# Designing a nanobody against an ArnR1-like winged helix protein

The target is an ArnR1-like winged helix-turn-helix domain-containing protein from Candidatus Lokiarchaeota archaeon.

Target sequence: MEKTAHDPSEKDKETLLSFRYLLGEMGIQMLVAIYRGANTKTAIQLLSGVPMSCVIGRLPVLLNLNLVYQTQEEYHVTEKGIQFLKVTDQD

Starting nanobody, numbered sequentially along the chain: QVQLQESGGGLVQPGGSLRLSCAASGFTISDKLLRWYRQAPGEEREFVAFISSIDDITNYADSVKGRFTISRDNGKNTLYLQMNSLKPEDTAVYFCVAVLSEPTESWGQGTQVTVSS

Co-folded model of the target and the binder:
Amino acid sequence: MEKTAHDPSEKDKETLLSFRYLLGEMGIQMLVAIYRGANTKTAIQLLSGVPMSCVIGRLPVLLNLNLVYQTQEEYHVTEKGIQFLKVTDQD
Amino acid sequence: QVQLQESGGGLVQPGGSLRLSCAASGFTISDKLLRWYRQAPGEEREFVAFISSIDDITNYADSVKGRFTISRDNGKNTLYLQMNSLKPEDTAVYFCVAVLSEPTESWGQGTQVTVSS
């Protein structure tokens, strides 16, 4: 019987780590802000320190990678986003 | 069918403690991302804490860090928020939230916490 997927495999960790290159430092800081409870573009800008133009440009990347999800006008971290922050030591 | 039911709110003096409970029915919490939010009158809803299904990783808003503890009992299908060293600024309606399947969430009805001398 195989173990559950509670602990990511080495290959899964490498895949998650590769997202760093798609996000860049600004994308990661935005994800950290969302992780900490910033849920609007303005709150993300204020908590992350990322300029609004970059916030607008990076949010689609975070959504497409399924690191965040959107409800109405609010953004929230996913379980995959939490896992990404854990494996990159950003939590 | 899916329902979250908060309890444990009430009136408490500054420095006091309360434990909020959030009982889930119609789904199992063990593999869900679970959150607490709060909302004071006339203010926007504020993140309080979450607990992840991934190694029970927790995170807290800076305003509650060190005073509040989120936890869950999978056997009772219940999420908890232990609130210690309560301050008047903690006065709010507290909501539990379960992420069923992103972006689908289930919200409780809220329980009032009032901290006053």
């Amino acid at each position: 019987m195989e173990k559950t997927a509670h602990d990511p495999s080495e290959k899964d960790k490498e895949t998650l780590l590769s997202f760093r290159y798609l996000l860049g430092e600004m994308g990661i800081q935005m994800l950290v802000a969302i992780y900490r409870g910033a849920n609007t573009k303005t709150a993300i800008q204020l908590l992350s320190g990322v300029p609004m133009s970059c916030v607008i440009g990076r949010l689609p990347v975070l959504l497409n990678l399924n690191l965040v999800y959107q409800t109405q006008e609010e953004y929230h971290v996913t379980e995959k986003g939490i896992q990404f922050l854990k494996v990159t030591d950003q939590d | 069918q899916v329902q979250l039911q908060e309890s444990g709110g009430g009136l408490v003096q500054p420095g006091g403690s309360l434990r909020l409970s959030c009982a889930a029915s119609g789904f199992t919490i063990s593999d869900k991302l679970l959150r607490w939010y709060r909302q004071a009158p006339g203010e926007e809803r504020e993140f309080v804490a979450f607990i992840s299904s991934i190694d029970d990783i927790t995170n807290y808003a800076d305003s509650v860090k060190g005073r509040f503890t989120i936890s869950r009992d999978n056997g009772k299908n219940t999420l908890y928020l232990q609130m210690n060293s309560l301050k008047p600024e903690d006065t709010a309606v507290y909501f539990c939230v379960a992420v069923l399947s992103e972006p689908t969430e289930s919200w409780g009805q809220g329980t009032q916490v009032t901290v006053s001398s």

Nothing here is measured in a laboratory: every structure and every outcome is a computed prediction.

## The CDR loops at the target surface

Step 1 is L33->I. In CDR1, the binder's L33 packs against target E79 and I82 and hydrogen-bonds to E79 through its backbone. Predicted recognition of the target is much poorer than for the parent sequence, the best design so far. The variant has no reliable bound position. Isoleucine is as hydrophobic as leucine but branches nearer the backbone, so shape is the likely problem.

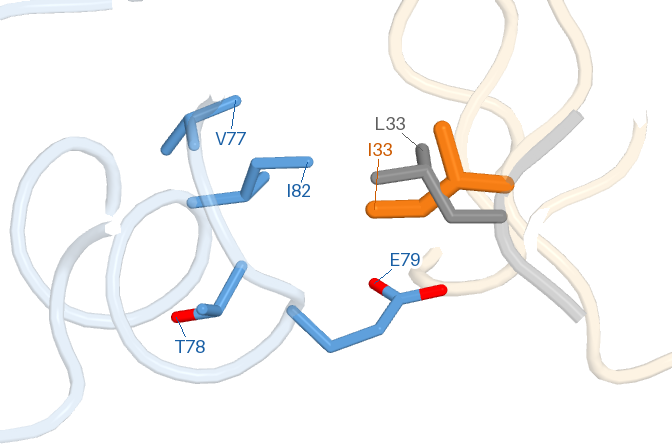
L33->I beside target V77, T78, E79 and I82, with the old side chain gray, the new one orange and the target's residues blue. Here and below, any dashes link polar atoms that lie close in one sampled model; the text goes by what most predictions agree on, which may be fewer bonds.

Step 2 is S53->Y/E105->D. S53 in CDR2 hydrogen-bonds to target E79 through both backbone and side chain, while E105 in CDR3 hydrogen-bonds to target Y69 and lies against it. The pair greatly weakens the predicted association, and no dependable complex emerges. Tyrosine may crowd its site, or the shorter aspartate may fall short of Y69.

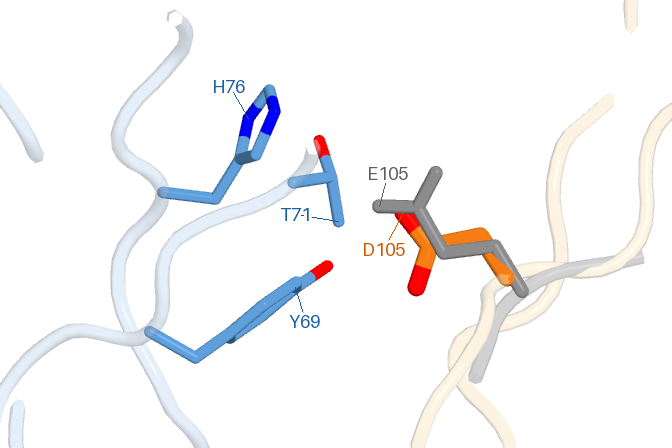
E105->D overlaid on the parent pose, with target Y69, T71 and H76.

Step 3, S53->G/N59->I, replaces the same serine along with CDR2's N59, which rests on target Y35 and hydrogen-bonds to its backbone. The binder is expected to be far looser, and its placement is uncertain. Neither new residue can form a side-chain hydrogen bond, and glycine adds flexibility, but their effects cannot be separated.

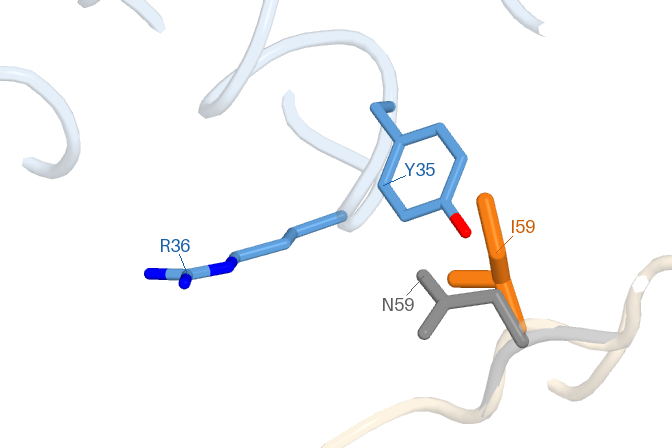
N59->I overlaid on the parent pose, with target Y35 and R36.

Step 4 is E102->W, at a CDR3 residue lying against target Y69 and T78. Modelled recognition is much poorer, with no convincing binding mode. The site may need glutamate's polar tip, which a large indole ring cannot replace. The starting design remains the parent sequence.

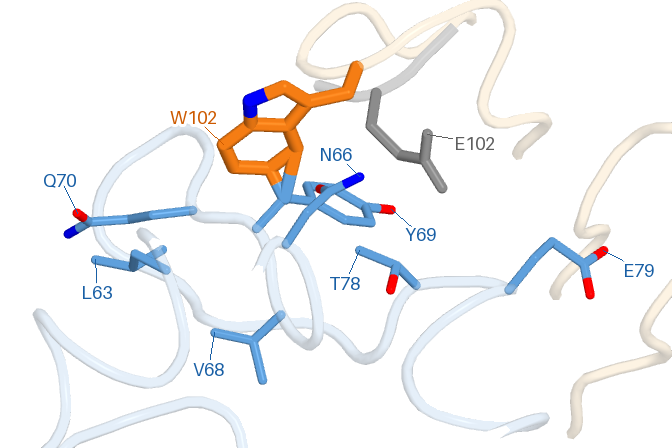
E102->W among target L63, N66, V68, Y69, Q70, T78 and E79.

## CDR2 and the target helices

Step 5, I57->V, shortens a binder side chain that touches target I82 and K86. The predicted association is essentially unaltered, so the parent sequence stays. Valine keeps I82 but loses K86, and the hydrogen bonds from binder L33 and S52 to target E79 disappear. These contacts appear dispensable here.

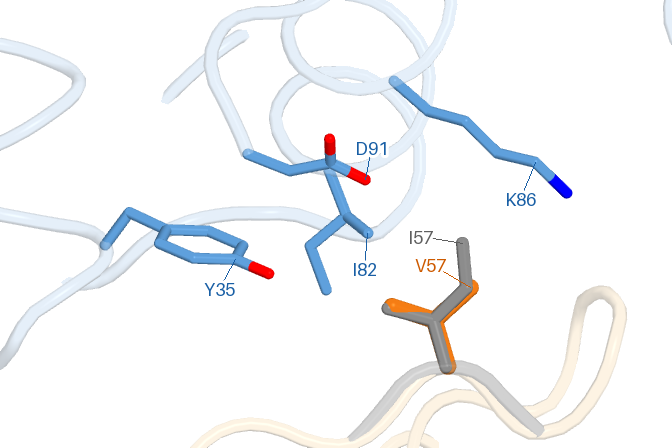
I57->V near target Y35, I82, K86 and D91.

Step 6 is N59->Y, replacing the asparagine bonded to the backbone of target Y35. Predicted binding is on par with the parent sequence, which is retained. Tyrosine gives up that bond and packs against target Y35 and R36, while hydrogen bonds from binder L33 to target E79 and binder Y37 to target H76 are lost. The broader packing may compensate.

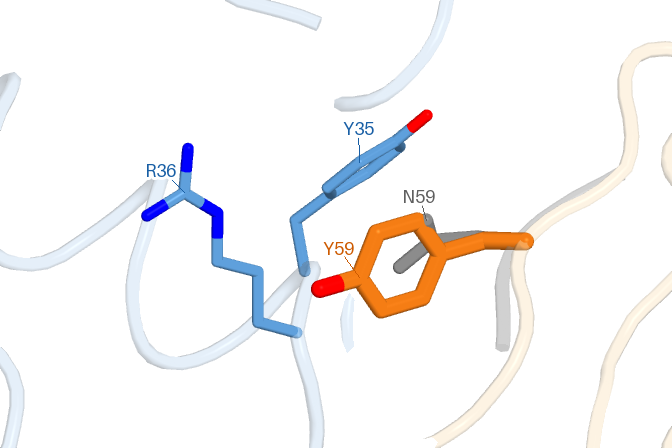
N59->Y beside target Y35 and R36.

Step 7 is F50->L, where the binder's ring sits against target Y35 and I82. Predicted recognition is better, and the edit is carried forward. Leucine touches the same residues, so the contacts do not explain the gain. A smaller side chain may let the surfaces settle together more easily.

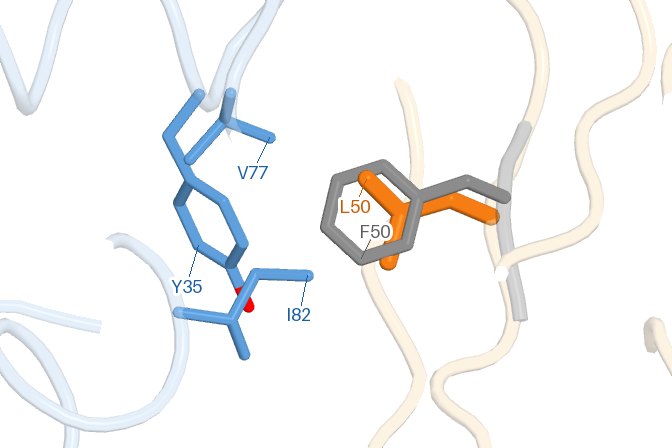
F50->L with target Y35, V77 and I82.

Step 8 is I54->K, at a binder residue now resting on target Q83. The edit strengthens the predicted association and joins the parent sequence. K54 keeps the Q83 contact and adds a backbone hydrogen bond to target E79, although binder L33 no longer packs against E79 and binder S52 loses its bond to it. Lysine plausibly suits this polar patch, and its positive charge may complement E79, though no salt bridge appears.

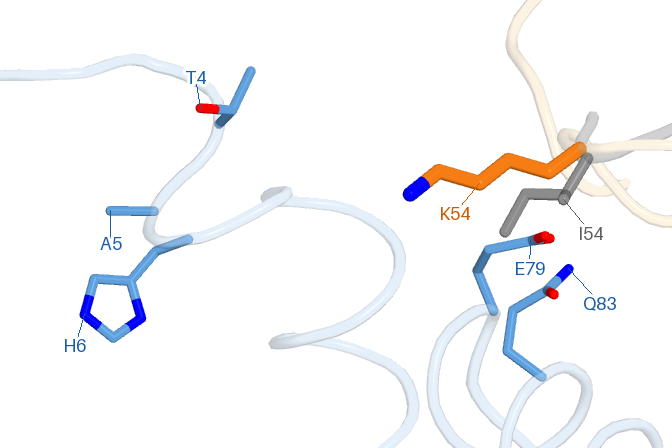
I54->K with target T4, A5, H6, E79 and Q83.

## Around target Y69, T78 and E79

Step 9 is E102->L. In the current parent sequence, E102 touches target Y69 and T78 and also hydrogen-bonds to the backbone of target E79. The binder is predicted to be much looser and finds no well-defined position. Leucine is close to glutamate in size, so together with the tryptophan result this suggests that polar chemistry matters more than fit alone.

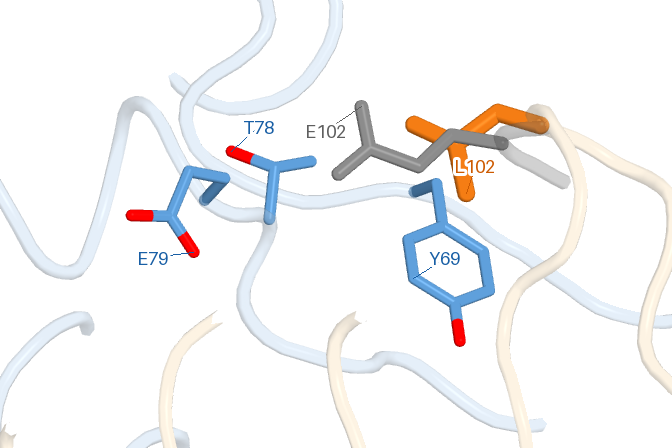
E102->L overlaid on the parent pose, with target Y69, T78 and E79.

Step 10, S53->F, removes the binder hydroxyl bonded to target E79. Predicted recognition is intact but no better, so serine stays. Phenylalanine keeps the backbone bond and packs against E79, while binder E102 loses its bond to the E79 backbone. Position 53 can evidently hold a ring, which casts some suspicion on E105->D in step 2.

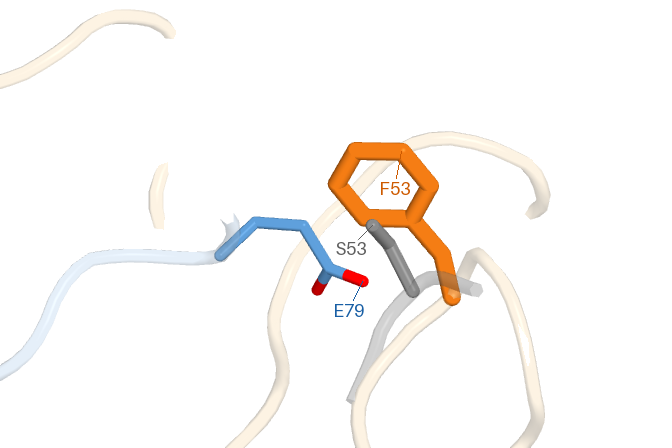
S53->F beside target E79.

Step 11 is R35->P. This CDR1 arginine hydrogen-bonds to target Y69 and the backbone of target V77. The edit sharply weakens the computed association, leaving no trustworthy arrangement of the chains. Proline cannot donate those bonds and may also distort the binder's strand.

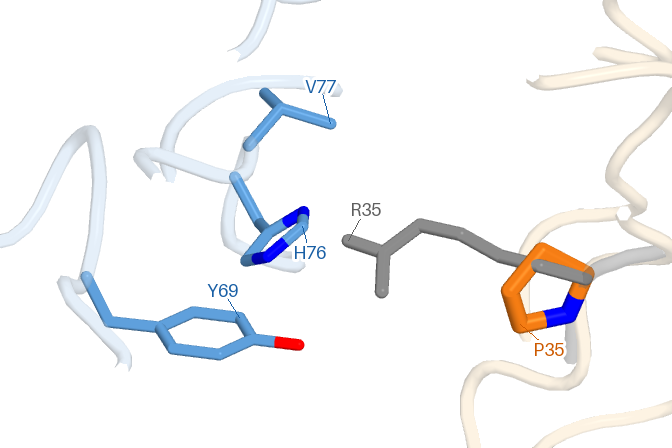
R35->P overlaid on the parent pose, with target Y69, H76 and V77.

Step 12 is L33->I/L50->F. Binder L33 now touches target T78 and I82, and binder L50 touches target Y35 and I82. The variant is likely far looser by prediction. Yet both positions keep their partners, I33 adds target E79, and binder Y37 gains a hydrogen bond to target N39. The contacts do not account for the loss, but steps 1 and 7 each favored leucine at one of these positions.

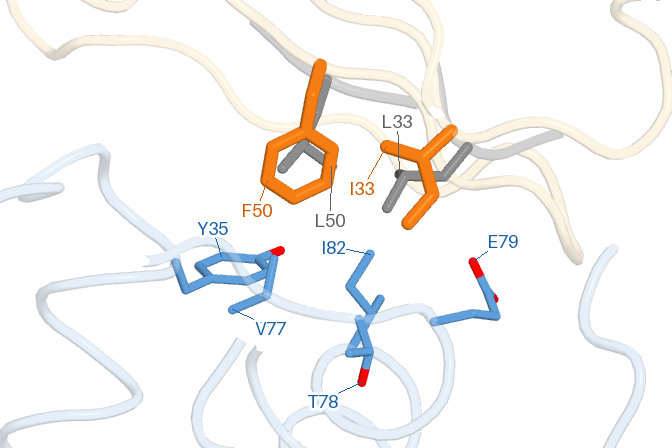
L33->I/L50->F with target Y35, V77, T78, E79 and I82.

Step 13, P103->I, replaces a CDR3 proline that lies against target Y69. Predicted recognition is much poorer. Isoleucine makes no lasting target contact, and binder E102 leaves target Y69, T78 and E79 for a hydrogen bond to target N66. New packing of binder R35 on target Y69 and binder Y37 on target H76 does not make up for this. Proline's rigidity probably holds the loop in shape and positions its neighbor.

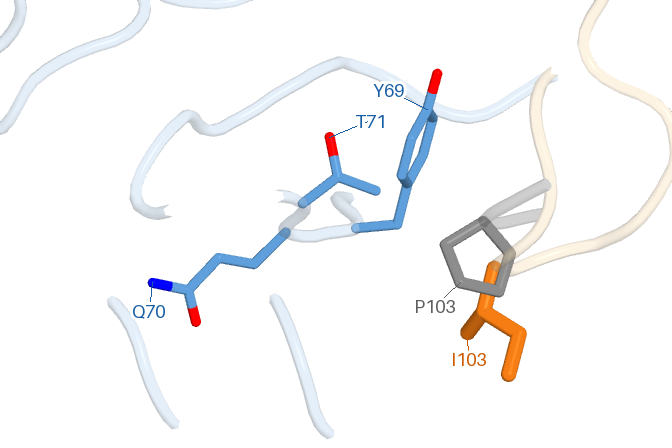
P103->I near target Y69, Q70 and T71.

Step 14 is S53->N, again at the serine bonded to target E79. Relative to the parent sequence, it weakens the predicted association, less severely than the previous edit. Asparagine keeps the backbone bond and replaces the side-chain bond with packing. Phenylalanine does the same without penalty, so these contacts leave the difference unexplained.

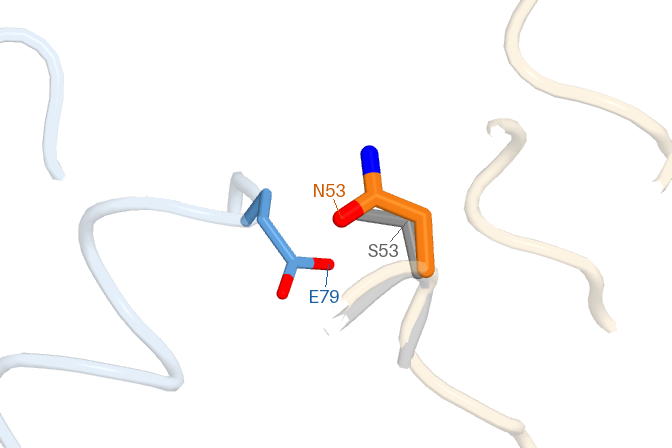
S53->N beside target E79.

## The faces toward target Y35 and Y69

Step 15 is L50->S/S53->A, changing the leucine against target Y35 and I82 and the serine bonded to target E79. The binder is predicted to be tighter, and both edits enter the parent sequence. S50 only grazes Y35, while A53 keeps the backbone bond and packs against E79. Binder R35 loses its bond to the target V77 backbone, and binder F47 leaves target R36. Less bulk at position 50 would fit step 7, but neither edit can be credited alone.

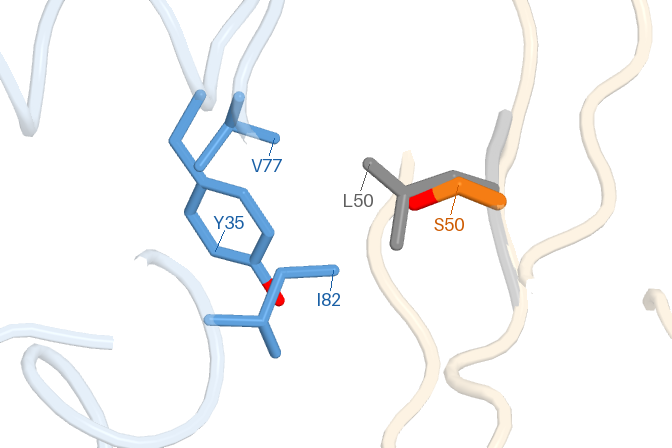
L50->S with target Y35, V77 and I82.

Step 16 is E102->K/E105->M. Both binder glutamates lie against target Y69, with E105 hydrogen-bonded to it, and E102 also touches target T78 and bonds to the target E79 backbone. Modelled recognition is much poorer, and the complex cannot be placed reliably. Neither replacement offers a carboxylate to accept those bonds, and the earlier results at position 102 suggest that its edit could be enough.

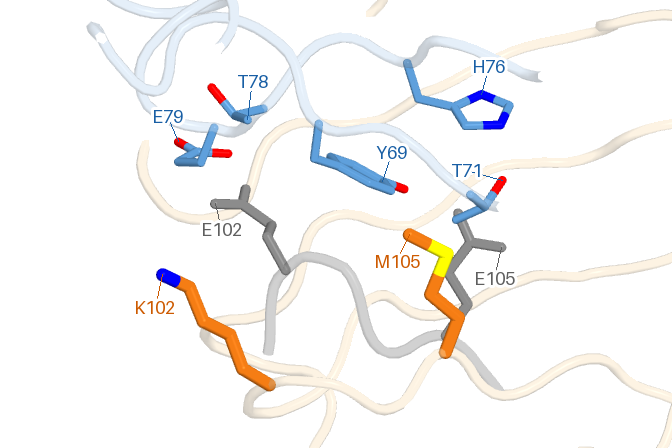
E102->K/E105->M overlaid on the parent pose, with target Y69, T71, H76, T78 and E79.

Step 17 is D55->S/N59->D. Binder D55, which starts out in a salt bridge with target K86, now just brushes target Q83, and binder N59 still bonds to the target Y35 backbone. The pair greatly weakens the predicted association and yields no credible bound structure. Aspartate may be repelled by a backbone carbonyl, but the loss of D55 could equally contribute.

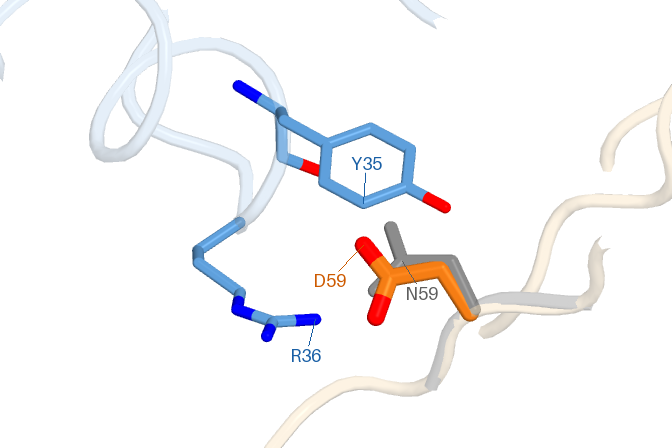
N59->D overlaid on the parent pose, with target Y35 and R36.

Step 18, N59->K, replaces that same contact with target Y35. Expected binding is on par with the parent sequence, so asparagine stays. Lysine packs against target Y35 and R36 without the hydrogen bond, while binder F47 regains R36 and binder D62 forms a salt bridge with it. As with tyrosine, new contacts seem to offset the lost bond.

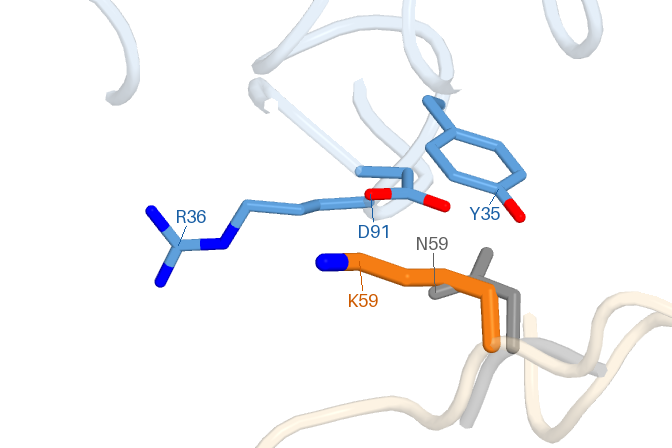
N59->K with target Y35, R36 and D91.

Step 19 is R35->K/E105->L. Both binder residues hydrogen-bond to target Y69, with R35 also resting on target H76 and E105 on Y69. Predicted recognition is much poorer. Both replacements make only glancing contact, binder Y37 loses its bond to H76, and binder V99 leaves Y69, although binder F47 regains target R36. Keeping the positive charge at position 35 does not preserve this network, but either edit may be responsible.

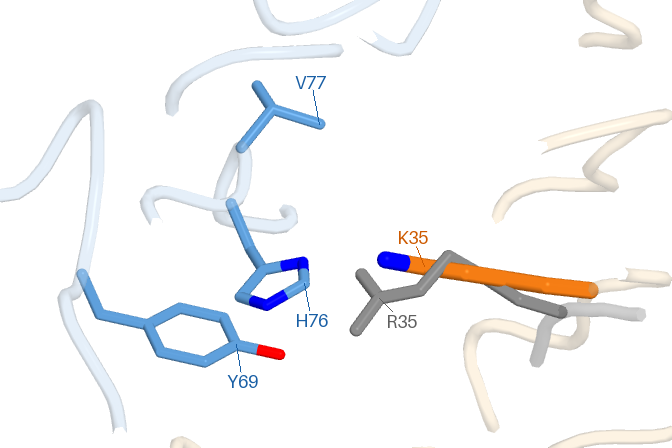
R35->K with target Y69, H76 and V77.

## The interface as a whole

The best design comes from step 15 and carries F50->S/S53->A/I54->K relative to the start. It is predicted to bind far better, with a confidently modelled interface.

Final sequence: QVQLQESGGGLVQPGGSLRLSCAASGFTISDKLLRWYRQAPGEEREFVASISAKDDITNYADSVKGRFTISRDNGKNTLYLQMNSLKPEDTAVYFCVAVLSEPTESWGQGTQVTVSS

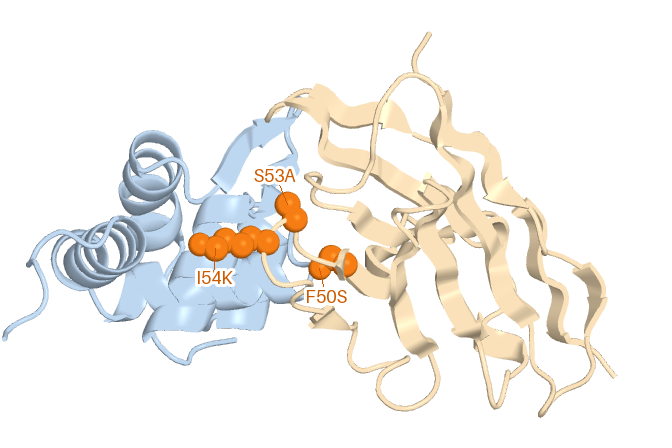
The final complex, with the target pale blue, the binder pale orange and side chains that differ from the start shown as orange spheres.

The predictions favor surrounding target Y69 with hydrogen bonds from binder R35 and E105 and packing from binder V99, E102 and P103. Position 102 appears to need glutamate, which also bonds to the target E79 backbone, and position 103 a rigid proline. The case for E105 rests only on paired edits. Framework Y37 and R45 add a hydrogen bond to target H76 and a salt bridge to target E74, though neither is tested.

Along target E79, I82 and Q83, the predictions favor leucine at binder position 33, a small residue at 50 and lysine at 54, with backbone hydrogen bonds from 53 and 54 to E79. Alanine at 53 is supported only together with serine at 50. Position 57 accepts valine, and position 59 accepts tyrosine or lysine, without predicted gain.

They disfavor isoleucine at 33, phenylalanine at 50, asparagine at 53, and edits that disrupt the contacts around target Y69.